Researcher: The binder covers a surface of strands, loops and helix edges on a DUF2255 domain-containing protein from Nitrososphaerota.

The target sequence is MLESKHYAALDRSSEIELTVIGRKSGREISRPVWFVREGNILYLLPLQGSETNWYKNMQKNPNLKISGDGQEIITGNGKAITDQMKVKEVIEKFKSKYENSDVKKYYTKFDVCVELDLKQQ

The starting design, a 90-residue minibinder, is SGEYKKIIKSPEFKDIQEEAYKKHKDKLDEAAKKGLSKKKYIAEMIPIVGARDLKKITKEQLKKRGKYSKKEVKNDTVHFLQVLIDEVSD

The two are predicted to dock like this:
């Protein structure tokens, strides 16, 4: 269970470390990612949309680990969001946090996002 | 597409792979003796060498290419590492 000080630390962070289990290898694979938190929900946006390998990995094994500065480990099941209205809303949250031009610079496909409930378990 | 595809197909990407190889040679050589393809070989080693080492190398390479703000270097590094790790792992 996350406490409010952990939420504040997330809000001060530009990136977090996302760990997903590889669908072929079964190994934990980590990378830095951008994120947006809203309430108890963490949103993730795959750089190449549904073509992104970590997104495909999450669809097979939804257990995600989130860490910052190598400390707090948040685990939970990622939920794929394919509803285009919801995806569009999430993209706008990313543009608000990371600026419109930067989101457009780094992201090539906007067909899906991932939702992680921070209060689960 | 975009800037990430340019980076992963560039000589700078090859330099980053070579720097990671140089730093972690013993573990990478052991994996190579198993006959792994270069792509699978790198994918097996990324979790061992850590994204932190690749992030440092990427930051240094991008800084050498011209004057960038600290925020711009950080953002480019984050997204380059995401693309690199995704391209070379399952």
């Amino acid at each position: 269970m996350l406490e409010s000080k952990h939420y504040a630390a997330l809000d001060r962070s530009s990136e977090i470390e996302l760990t997903v289990i590889g669908r072929k290898s079964g190994r934990e694979i980590s990378r830095p990612v951008w994120f947006v938190r809203e309430g108890n929900i963490l949103y993730l946006l795959p750089l190449q949309g549904s073509e992104t390998n970590w997104y495909k990995n999450m669809q097979k094994n939804p257990n995600l680990k989130i860490s910052g500065d190598g400390q707090e480990i948040i685990t939970g099941n990622g939920k794929a969001i394919t509803d285009q209205m919801k995806v569009k809303e999430v993209i706008e949250k990313f543009k608000s946090k990371y600026e419109n031009s930067d989101v457009k610079k780094y992201y090539t496909k906007f067909d899906v996002c991932v939702e992680l409930d921070l209060k689960q378990q | 597409s975009g800037e990430y595809k340019k980076i992963i197909k560039s000589p700078e990407f090859k330099d980053i792979q070579e720097e990671a190889y140089k730093k972690h040679k013993d573990k990478l050589d052991e994996a190579a003796k198993k006959g792994l393809s270069k792509k699978k070989y790198i994918a097996e080693m990324i979790p061992i060498v850590g994204a932190r080492d690749l992030k440092k190398i990427t930051k240094e390479q991008l800084k050498k290419r011209g004057k960038y703000s600290k925020k711009e270097v950080k953002n480019d590094t984050v997204h380059f590492l995401q693309v690199l790790i995704d391209e070379v792992s399952d």

How do they meet?

Modeller: The binder's sixth helix runs across target Pro32, Trp34, Leu47 and Tyr106, and its tail reaches the Gly22 to Ser25 loop. Every structure and binding outcome here is computed, with nothing measured.

Researcher: Binder Asp86 hydrogen-bonds to the backbone of target Asn53 and Trp54, and Asp90 to that of Arg23, Lys24 and Ser25. Is the Asp86Ala, Asp90Met variant predicted to lose affinity?

Modeller: Yes, severely. No reliable complex emerges. Neither new side chain can replace a carboxylate's hydrogen bonds, which probably matters, though their effects can't be separated. The starting design remains the current lead.

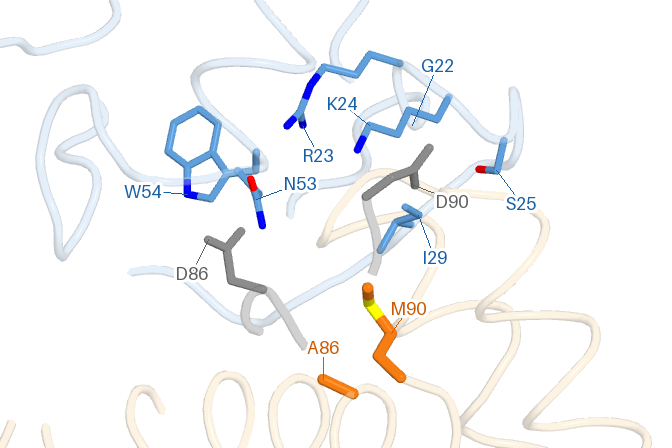
Asp86Ala and Asp90Met are overlaid on the earlier pose near target Gly22 to Ser25, Asn53 and Trp54, with old side chains gray, new ones orange and target residues blue. Here and below, any dashes link polar atoms that lie close in one sampled model; the text goes by what most predictions agree on, which may be fewer bonds.

Researcher: Binder His79 touches target Trp34, Leu47 and Tyr106, while Gln82 lies against Pro32, Val33 and Leu47, hydrogen-bonding to Pro32's backbone. Any predicted penalty from His79Tyr with Gln82Ser?

Modeller: Yes, a penalty, so both are dropped. Tyr79 misses Trp34, and Ser82 only grazes the target, apparently too short to fill glutamine's place.

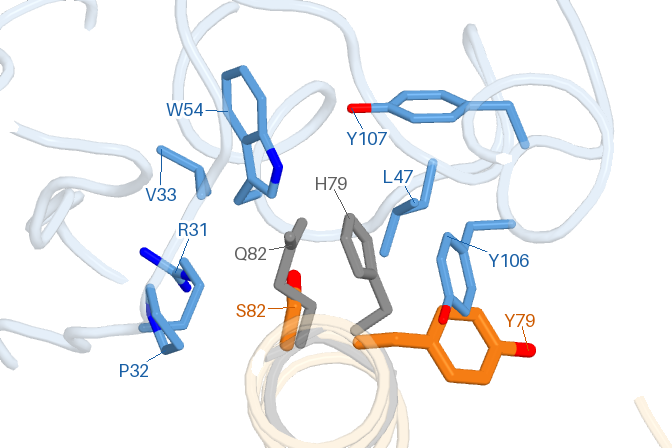
His79Tyr and Gln82Ser are shown with target Pro32, Val33, Leu47 and Tyr106.

Researcher: Binder Lys5 and Gln61 have no lasting hold on the target. How would you classify the modelled effect of Lys5Glu with Gln61Lys on binding?

Modeller: Increased, and this becomes the current lead. Neither new residue engages the target, but binder Glu3 now meets target Lys105 and Tyr106, and binder Tyr4 meets target Gln48. The first helix may settle differently, so any benefit looks indirect.

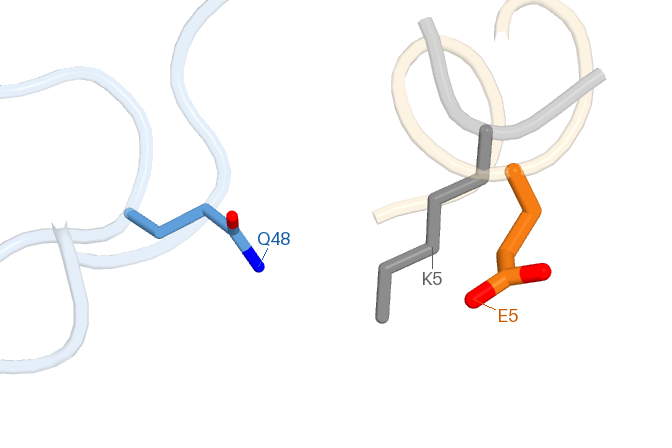
Lys5Glu is shown with target Gln48.

Researcher: Binder Lys71 brushes target Glu99 and Asp102, and Asp90 holds the Gly22 to Ser25 loop. Tell me whether Lys71Arg with Asp90Glu gains or loses predicted affinity.

Modeller: It loses affinity and isn't kept. Arg71 forms a salt bridge with target Asp102, and Glu90 with Arg23 and Lys24, but the binder shifts and the first helix's new contacts vanish. The longer side chains may reach their partners at the expense of overall fit.

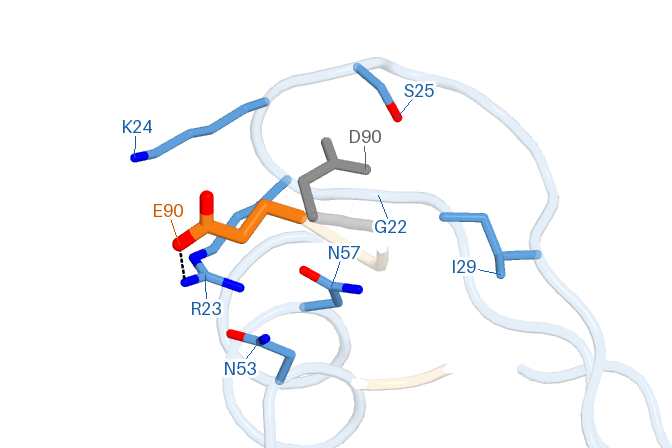
Asp90Glu is shown with target Gly22 to Ser25 and Asn57.

Researcher: Binder Glu44 skims target Arg27, Lys55 pairs with Glu15, and His79 and Gln82 flank Leu47. With Glu44Lys, Lys55Arg, His79Arg and Gln82His, would modelled binding get stronger?

Modeller: No, it would weaken, so the lead stands. Arg55 keeps the salt bridge, and His82 hydrogen-bonds to target Trp54 and Tyr106. However, Lys44 disengages, His82 leaves Pro32, Arg79 leaves Trp34 and Leu47, and binder Asp76 loses bonds to target Lys105 and Tyr106. No single substitution can be blamed.

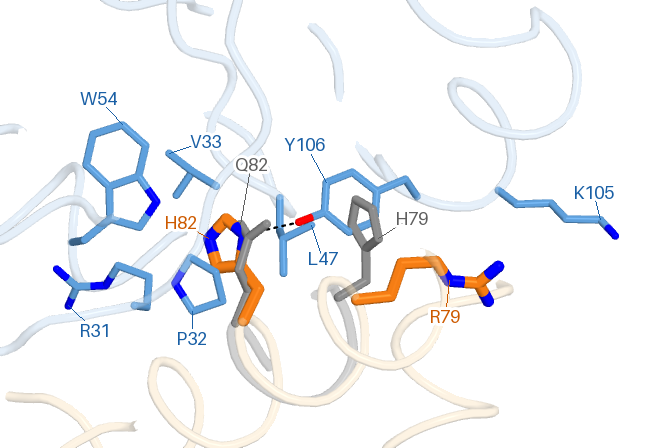
His79Arg and Gln82His are shown with target Pro32, Leu47, Trp54, Lys105 and Tyr106.

Researcher: Binder Ile48 makes no regular target contact, while Asp86 bonds to the target backbone. Is affinity expected to fall with Ile48Trp and Asp86Met?

Modeller: Yes, sharply, with no dependable binding mode, and both are discarded. Target Asn53 and Trp54 begin a helix, where exposed backbone NH groups typically welcome a carboxylate. Methionine offers none, though the bulky tryptophan could also interfere.

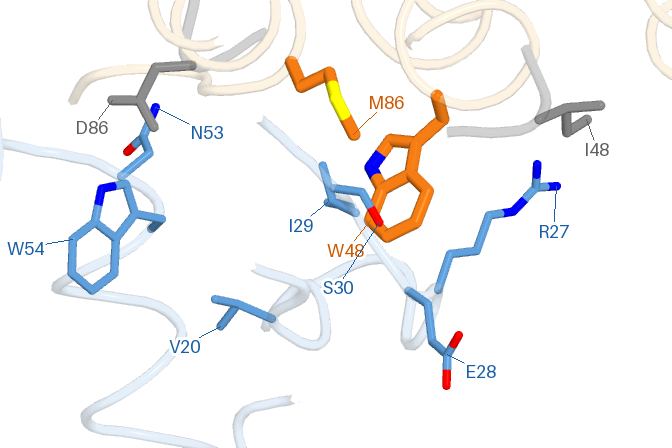
Ile48Trp and Asp86Met are overlaid on the earlier pose near target Arg27 to Ser30, Asn53 and Trp54.

Researcher: Again, binder Glu44 is near target Arg27, Lys55 at Glu15, Gln82 at Pro32 and Asp86 at Asn53. Is there a computed cost to Glu44Ser, Lys55Val, Gln82Ile and Asp86Glu?

Modeller: Yes, a heavy one, so none is retained. The complex is too uncertain to read contacts from. Glu86 preserves the charge but may overreach, and the other substitutions remove polar groups of their own.

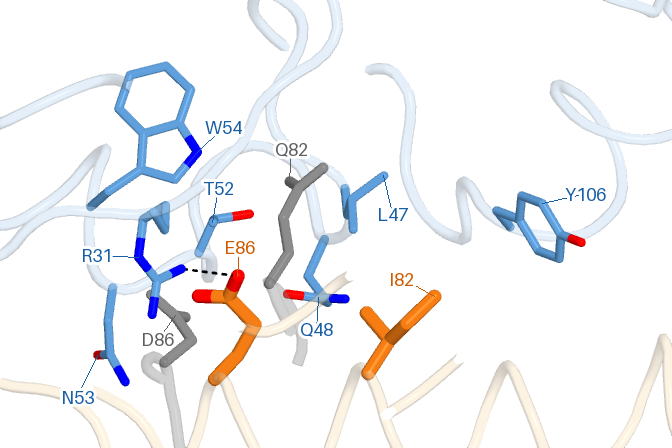
Gln82Ile and Asp86Glu are shown with target Arg31, Leu47, Asn53 and Trp54.

Researcher: Binder Glu44 lightly touches target Arg27, and His79 meets Trp34, Leu47 and Tyr106. Is predicted binding increased, decreased or unchanged by Glu44Pro with His79Ile?

Modeller: Greatly decreased, leaving the lead as it is. Ile79 keeps Leu47 and Tyr106 but misses Trp34. Pro44 loses touch with the target and may distort the binder's fourth helix, since proline lacks a backbone NH.

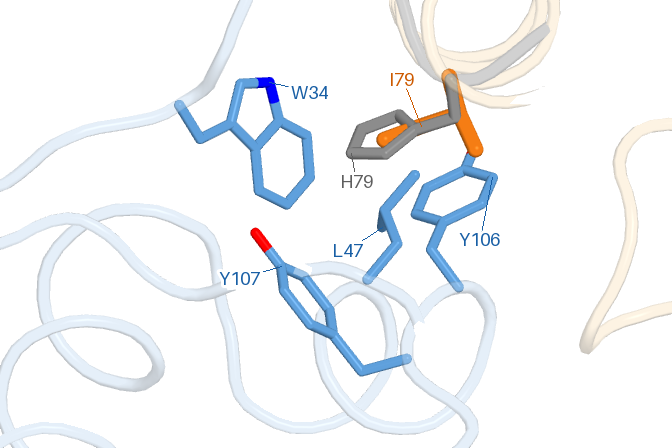
His79Ile is shown with target Trp34, Leu47 and Tyr106.

Researcher: Binder Arg52 has no consistent partner, and Val78 rests against target Glu15 and Pro32. Does Arg52Ile with Val78Phe gain or lose modelled affinity?

Modeller: It loses affinity and is set aside. Ile52 stays unengaged, while Phe78 adds target Val33 and Trp34. The first helix's contacts rearrange, and binder Arg65 approaches the similarly charged target Lys105. Those changes may outweigh the ring's extra coverage.

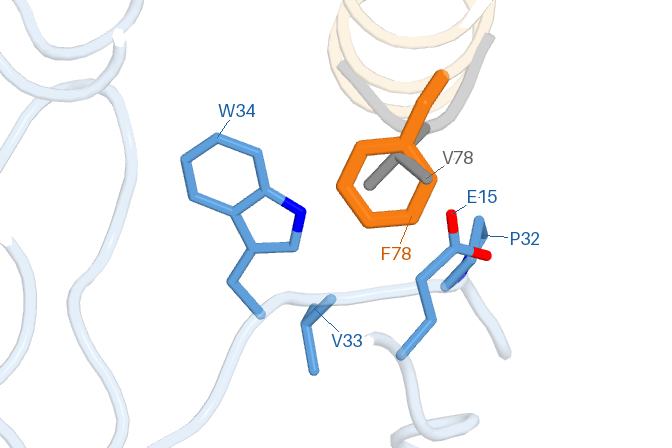
Val78Phe is shown with target Glu15, Pro32, Val33 and Trp34.

Researcher: Binder Ala51 touches target Ser30, and binder Asp53 has no stable target contact. Would Ala51Val with Asp53Glu strengthen predicted binding?

Modeller: Yes, greatly, making this the current lead. Val51 spans target Glu17, Ser30 and Arg31, while Glu53 remains unengaged. A slightly larger nonpolar group plausibly fills space against these strands, although valine's contribution isn't isolated.

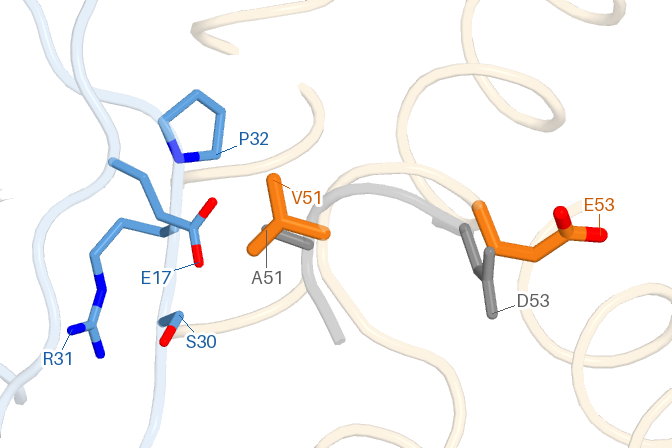
Ala51Val and Asp53Glu are shown with target Glu17, Ser30, Arg31 and Pro32.

Researcher: Besides that Val51 contact, binder Ile85 leans on target Arg31. Does the Val51Glu, Ile85Asp variant lose computed affinity?

Modeller: Yes, a great deal, so it is dropped. Asp85 gains a salt bridge to Arg31, but Glu51 hardly reaches the strand. Binder Lys55 loses target Glu15, and Asp86 loses its bond to target Trp54. This patch seems to prefer nonpolar cover to added acids.

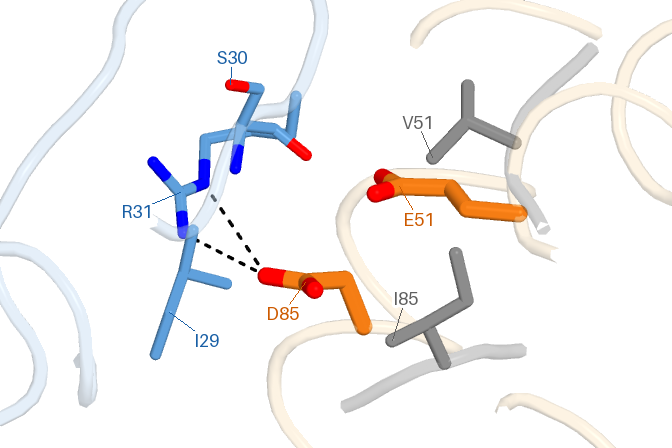
Val51Glu and Ile85Asp are shown near target Ile29, Ser30 and Arg31, with the old binder overlaid on the new pose.

Researcher: Binder His79 adjoins target Trp34, Leu47 and Tyr106, and Asp86 bonds to Asn53 and Trp54. Any expected penalty from His79Glu with Asp86Tyr?

Modeller: Yes, a large one, and the lead is unchanged. No credible arrangement appears. A charge among nonpolar neighbours and a big ring replacing a compact carboxylate could each be responsible.

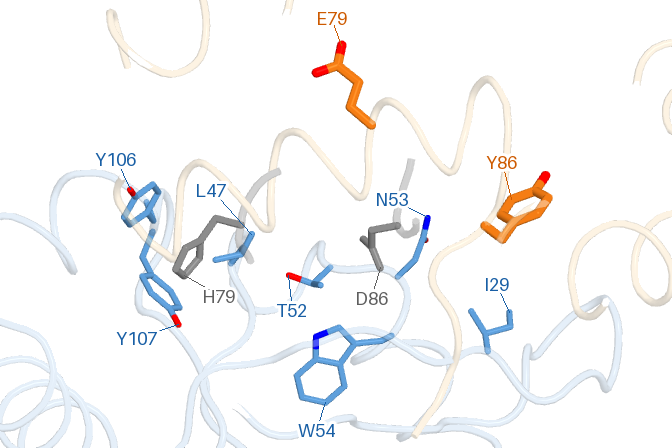
His79Glu and Asp86Tyr are overlaid on the earlier pose near target Leu47, Asn53, Trp54 and Tyr106.

Researcher: Binder Glu18, Ala31 and Lys40 make no persistent target contacts. Asp76 forms a salt bridge with target Lys105 and hydrogen-bonds to Tyr106. Classify the predicted effect on binding of Glu18Lys, Ala31Leu, Lys40Glu and Asp76Leu.

Modeller: Increased, and all four enter the current lead. Leu76 gives up the polar bonds but lies against Tyr106, whose ring may suit a nonpolar neighbour. Binder Asn75 and Ser89 gain hydrogen bonds to target Asp102 and Asn53 respectively, while Val51 loses Glu17. The other substitutions remain unengaged but could help indirectly.

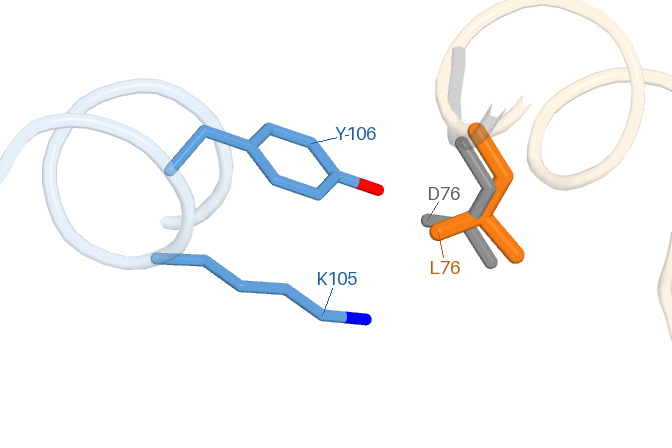
Asp76Leu is shown with target Lys105 and Tyr106.

Researcher: Binder Val78 now touches target Glu15, Pro32 and Val33, and Asp86 still holds the target's helix start. Is modelled affinity gained or lost with Val78Glu and Asp86Pro?

Modeller: Lost, by a wide margin, so neither stays. The binder shifts. Glu78 hydrogen-bonds to target Ser14 and Trp34 but sits near the negative Glu15, and Pro86 merely grazes Arg31. Repulsion and the missing backbone bonds probably both hurt.

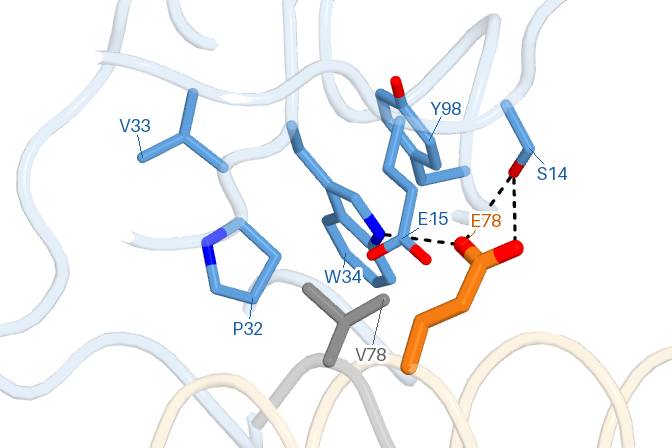
Val78Glu is shown with target Ser14, Glu15, Pro32 and Trp34.

Researcher: Binder Lys74 touches target Ser14, and Val78 covers Glu15, Pro32 and Val33. If the binder carried Lys74Glu and Val78Arg, would predicted binding strengthen?

Modeller: No, it would stay about the same, and the lead holds. Glu74 disengages, while Arg78 lies along target Pro32, Val33 and Trp34, its hydrocarbon stem perhaps standing in for valine. Binder Asn75 loses Trp34, and Leu76 loses Tyr106.

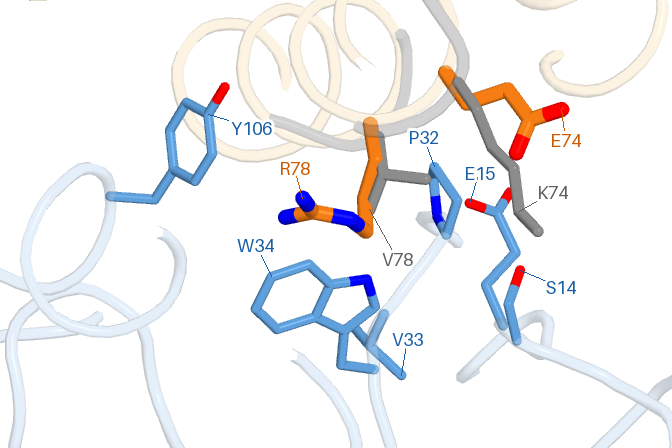
Lys74Glu and Val78Arg are shown with target Ser14, Glu15, Pro32, Val33 and Trp34.

Researcher: Binder Ala32 has no regular target partner, and Gln82 nestles against target Pro32, Val33 and Leu47. Is Ala32Ser with Gln82Leu predicted to lose affinity?

Modeller: Yes, drastically, without a trustworthy complex, so both are rejected. Despite its nonpolar neighbours, position 82 may need glutamine's shape or polar tip. Ser32 could also unsettle the binder's third helix.

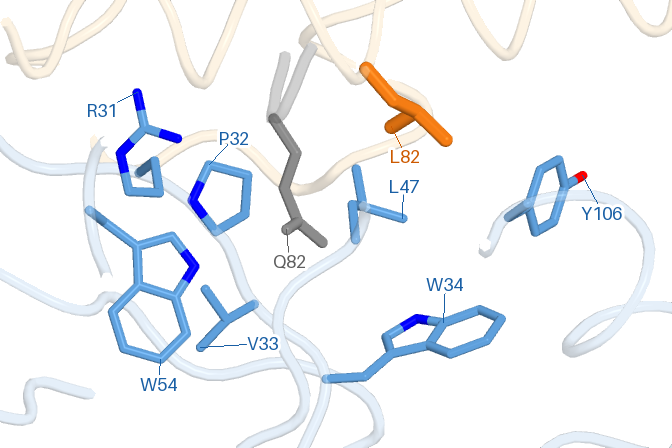
Gln82Leu is shown with target Pro32, Val33, Leu47 and Trp54.

Researcher: Binder Leu81 contacts target Pro32, while Glu87 has no steady partner. Do Leu81Val and Glu87Asp carry a modelled penalty?

Modeller: Yes, a steep one, and they aren't kept. Val81 still touches Pro32 and Asp87 stays unengaged, while binder Arg52, Lys71 and Asn75 lose contacts and Val78 and Asp86 gain some. That hardly explains so large a drop. Both new residues favor helices less, which may weaken the sixth helix.

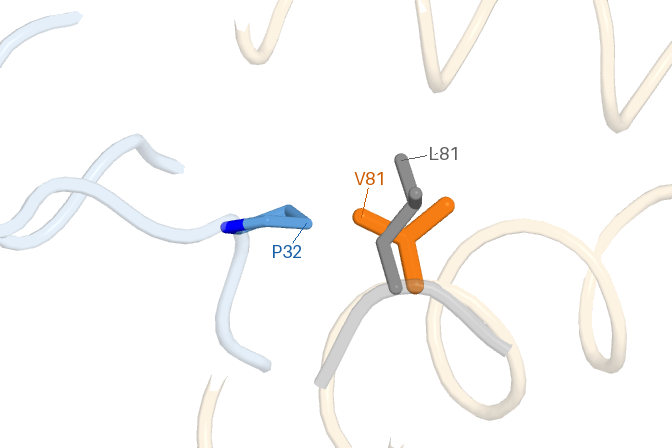
Leu81Val is shown with target Pro32.

Researcher: Binder Lys55 forms a salt bridge with target Glu15, and Lys74 touches Ser14. How does predicted binding respond to Lys55Glu with Lys74Leu?

Modeller: It is essentially unchanged, so the lead stays. Leu74 disengages and Glu55 sits near the like-charged Glu15, but binder Lys59 takes over the salt bridge, probably compensating. Binder Val78 also reaches target Trp34.

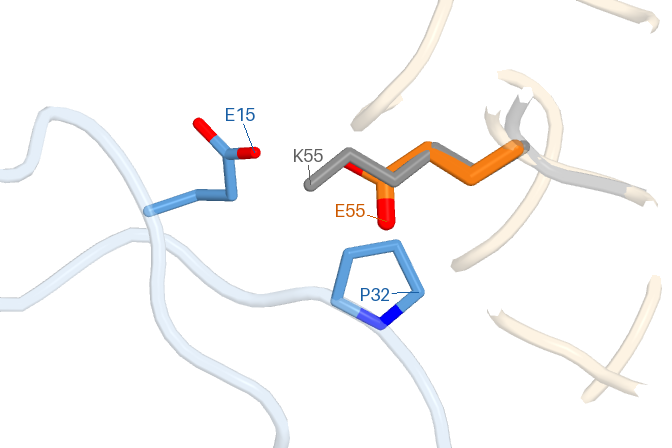
Lys55Glu is shown with target Glu15 and Pro32.

Researcher: Which design comes out best overall?

Modeller: The one carrying Lys5Glu, Glu18Lys, Ala31Leu, Lys40Glu, Ala51Val, Asp53Glu, Gln61Lys and Asp76Leu. It is predicted to bind far better than the start, with a confidently modelled interface.

Its sequence is SGEYEKIIKSPEFKDIQKEAYKKHKDKLDELAKKGLSKKEYIAEMIPIVGVRELKKITKEKLKKRGKYSKKEVKNLTVHFLQVLIDEVSD

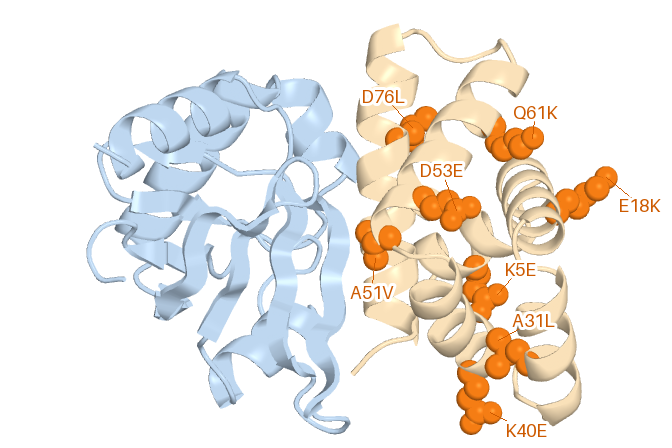
The final complex shows the target in pale blue, the binder in pale orange and the substituted side chains as orange spheres.

Researcher: What does this target want from a binder?

Modeller: The predictions favor an intact sixth helix, with Asp86 against the backbone of target Asn53 and Trp54, followed by Asp90 at the Gly22 to Ser25 loop. Along that helix, they favor Gln82 against target Pro32, Val33 and Leu47, and His79 beside Tyr106. Nonpolar side chains suit the surrounding positions: binder Val51 at target Ser30, Leu76 at Tyr106, Val78 and Leu81 at Pro32, and Ile85 at Arg31. Binder Lys74 appears replaceable, as does Lys55 when another lysine can reach target Glu15, and position 78 can tolerate arginine.

They argue against replacing Asp86 or Gln82, putting proline into helices, adding acids at binder positions 51, 78, 79 or 85, and trading fit for a new salt bridge. Because substitutions always come in groups here, each single-position preference remains an inference.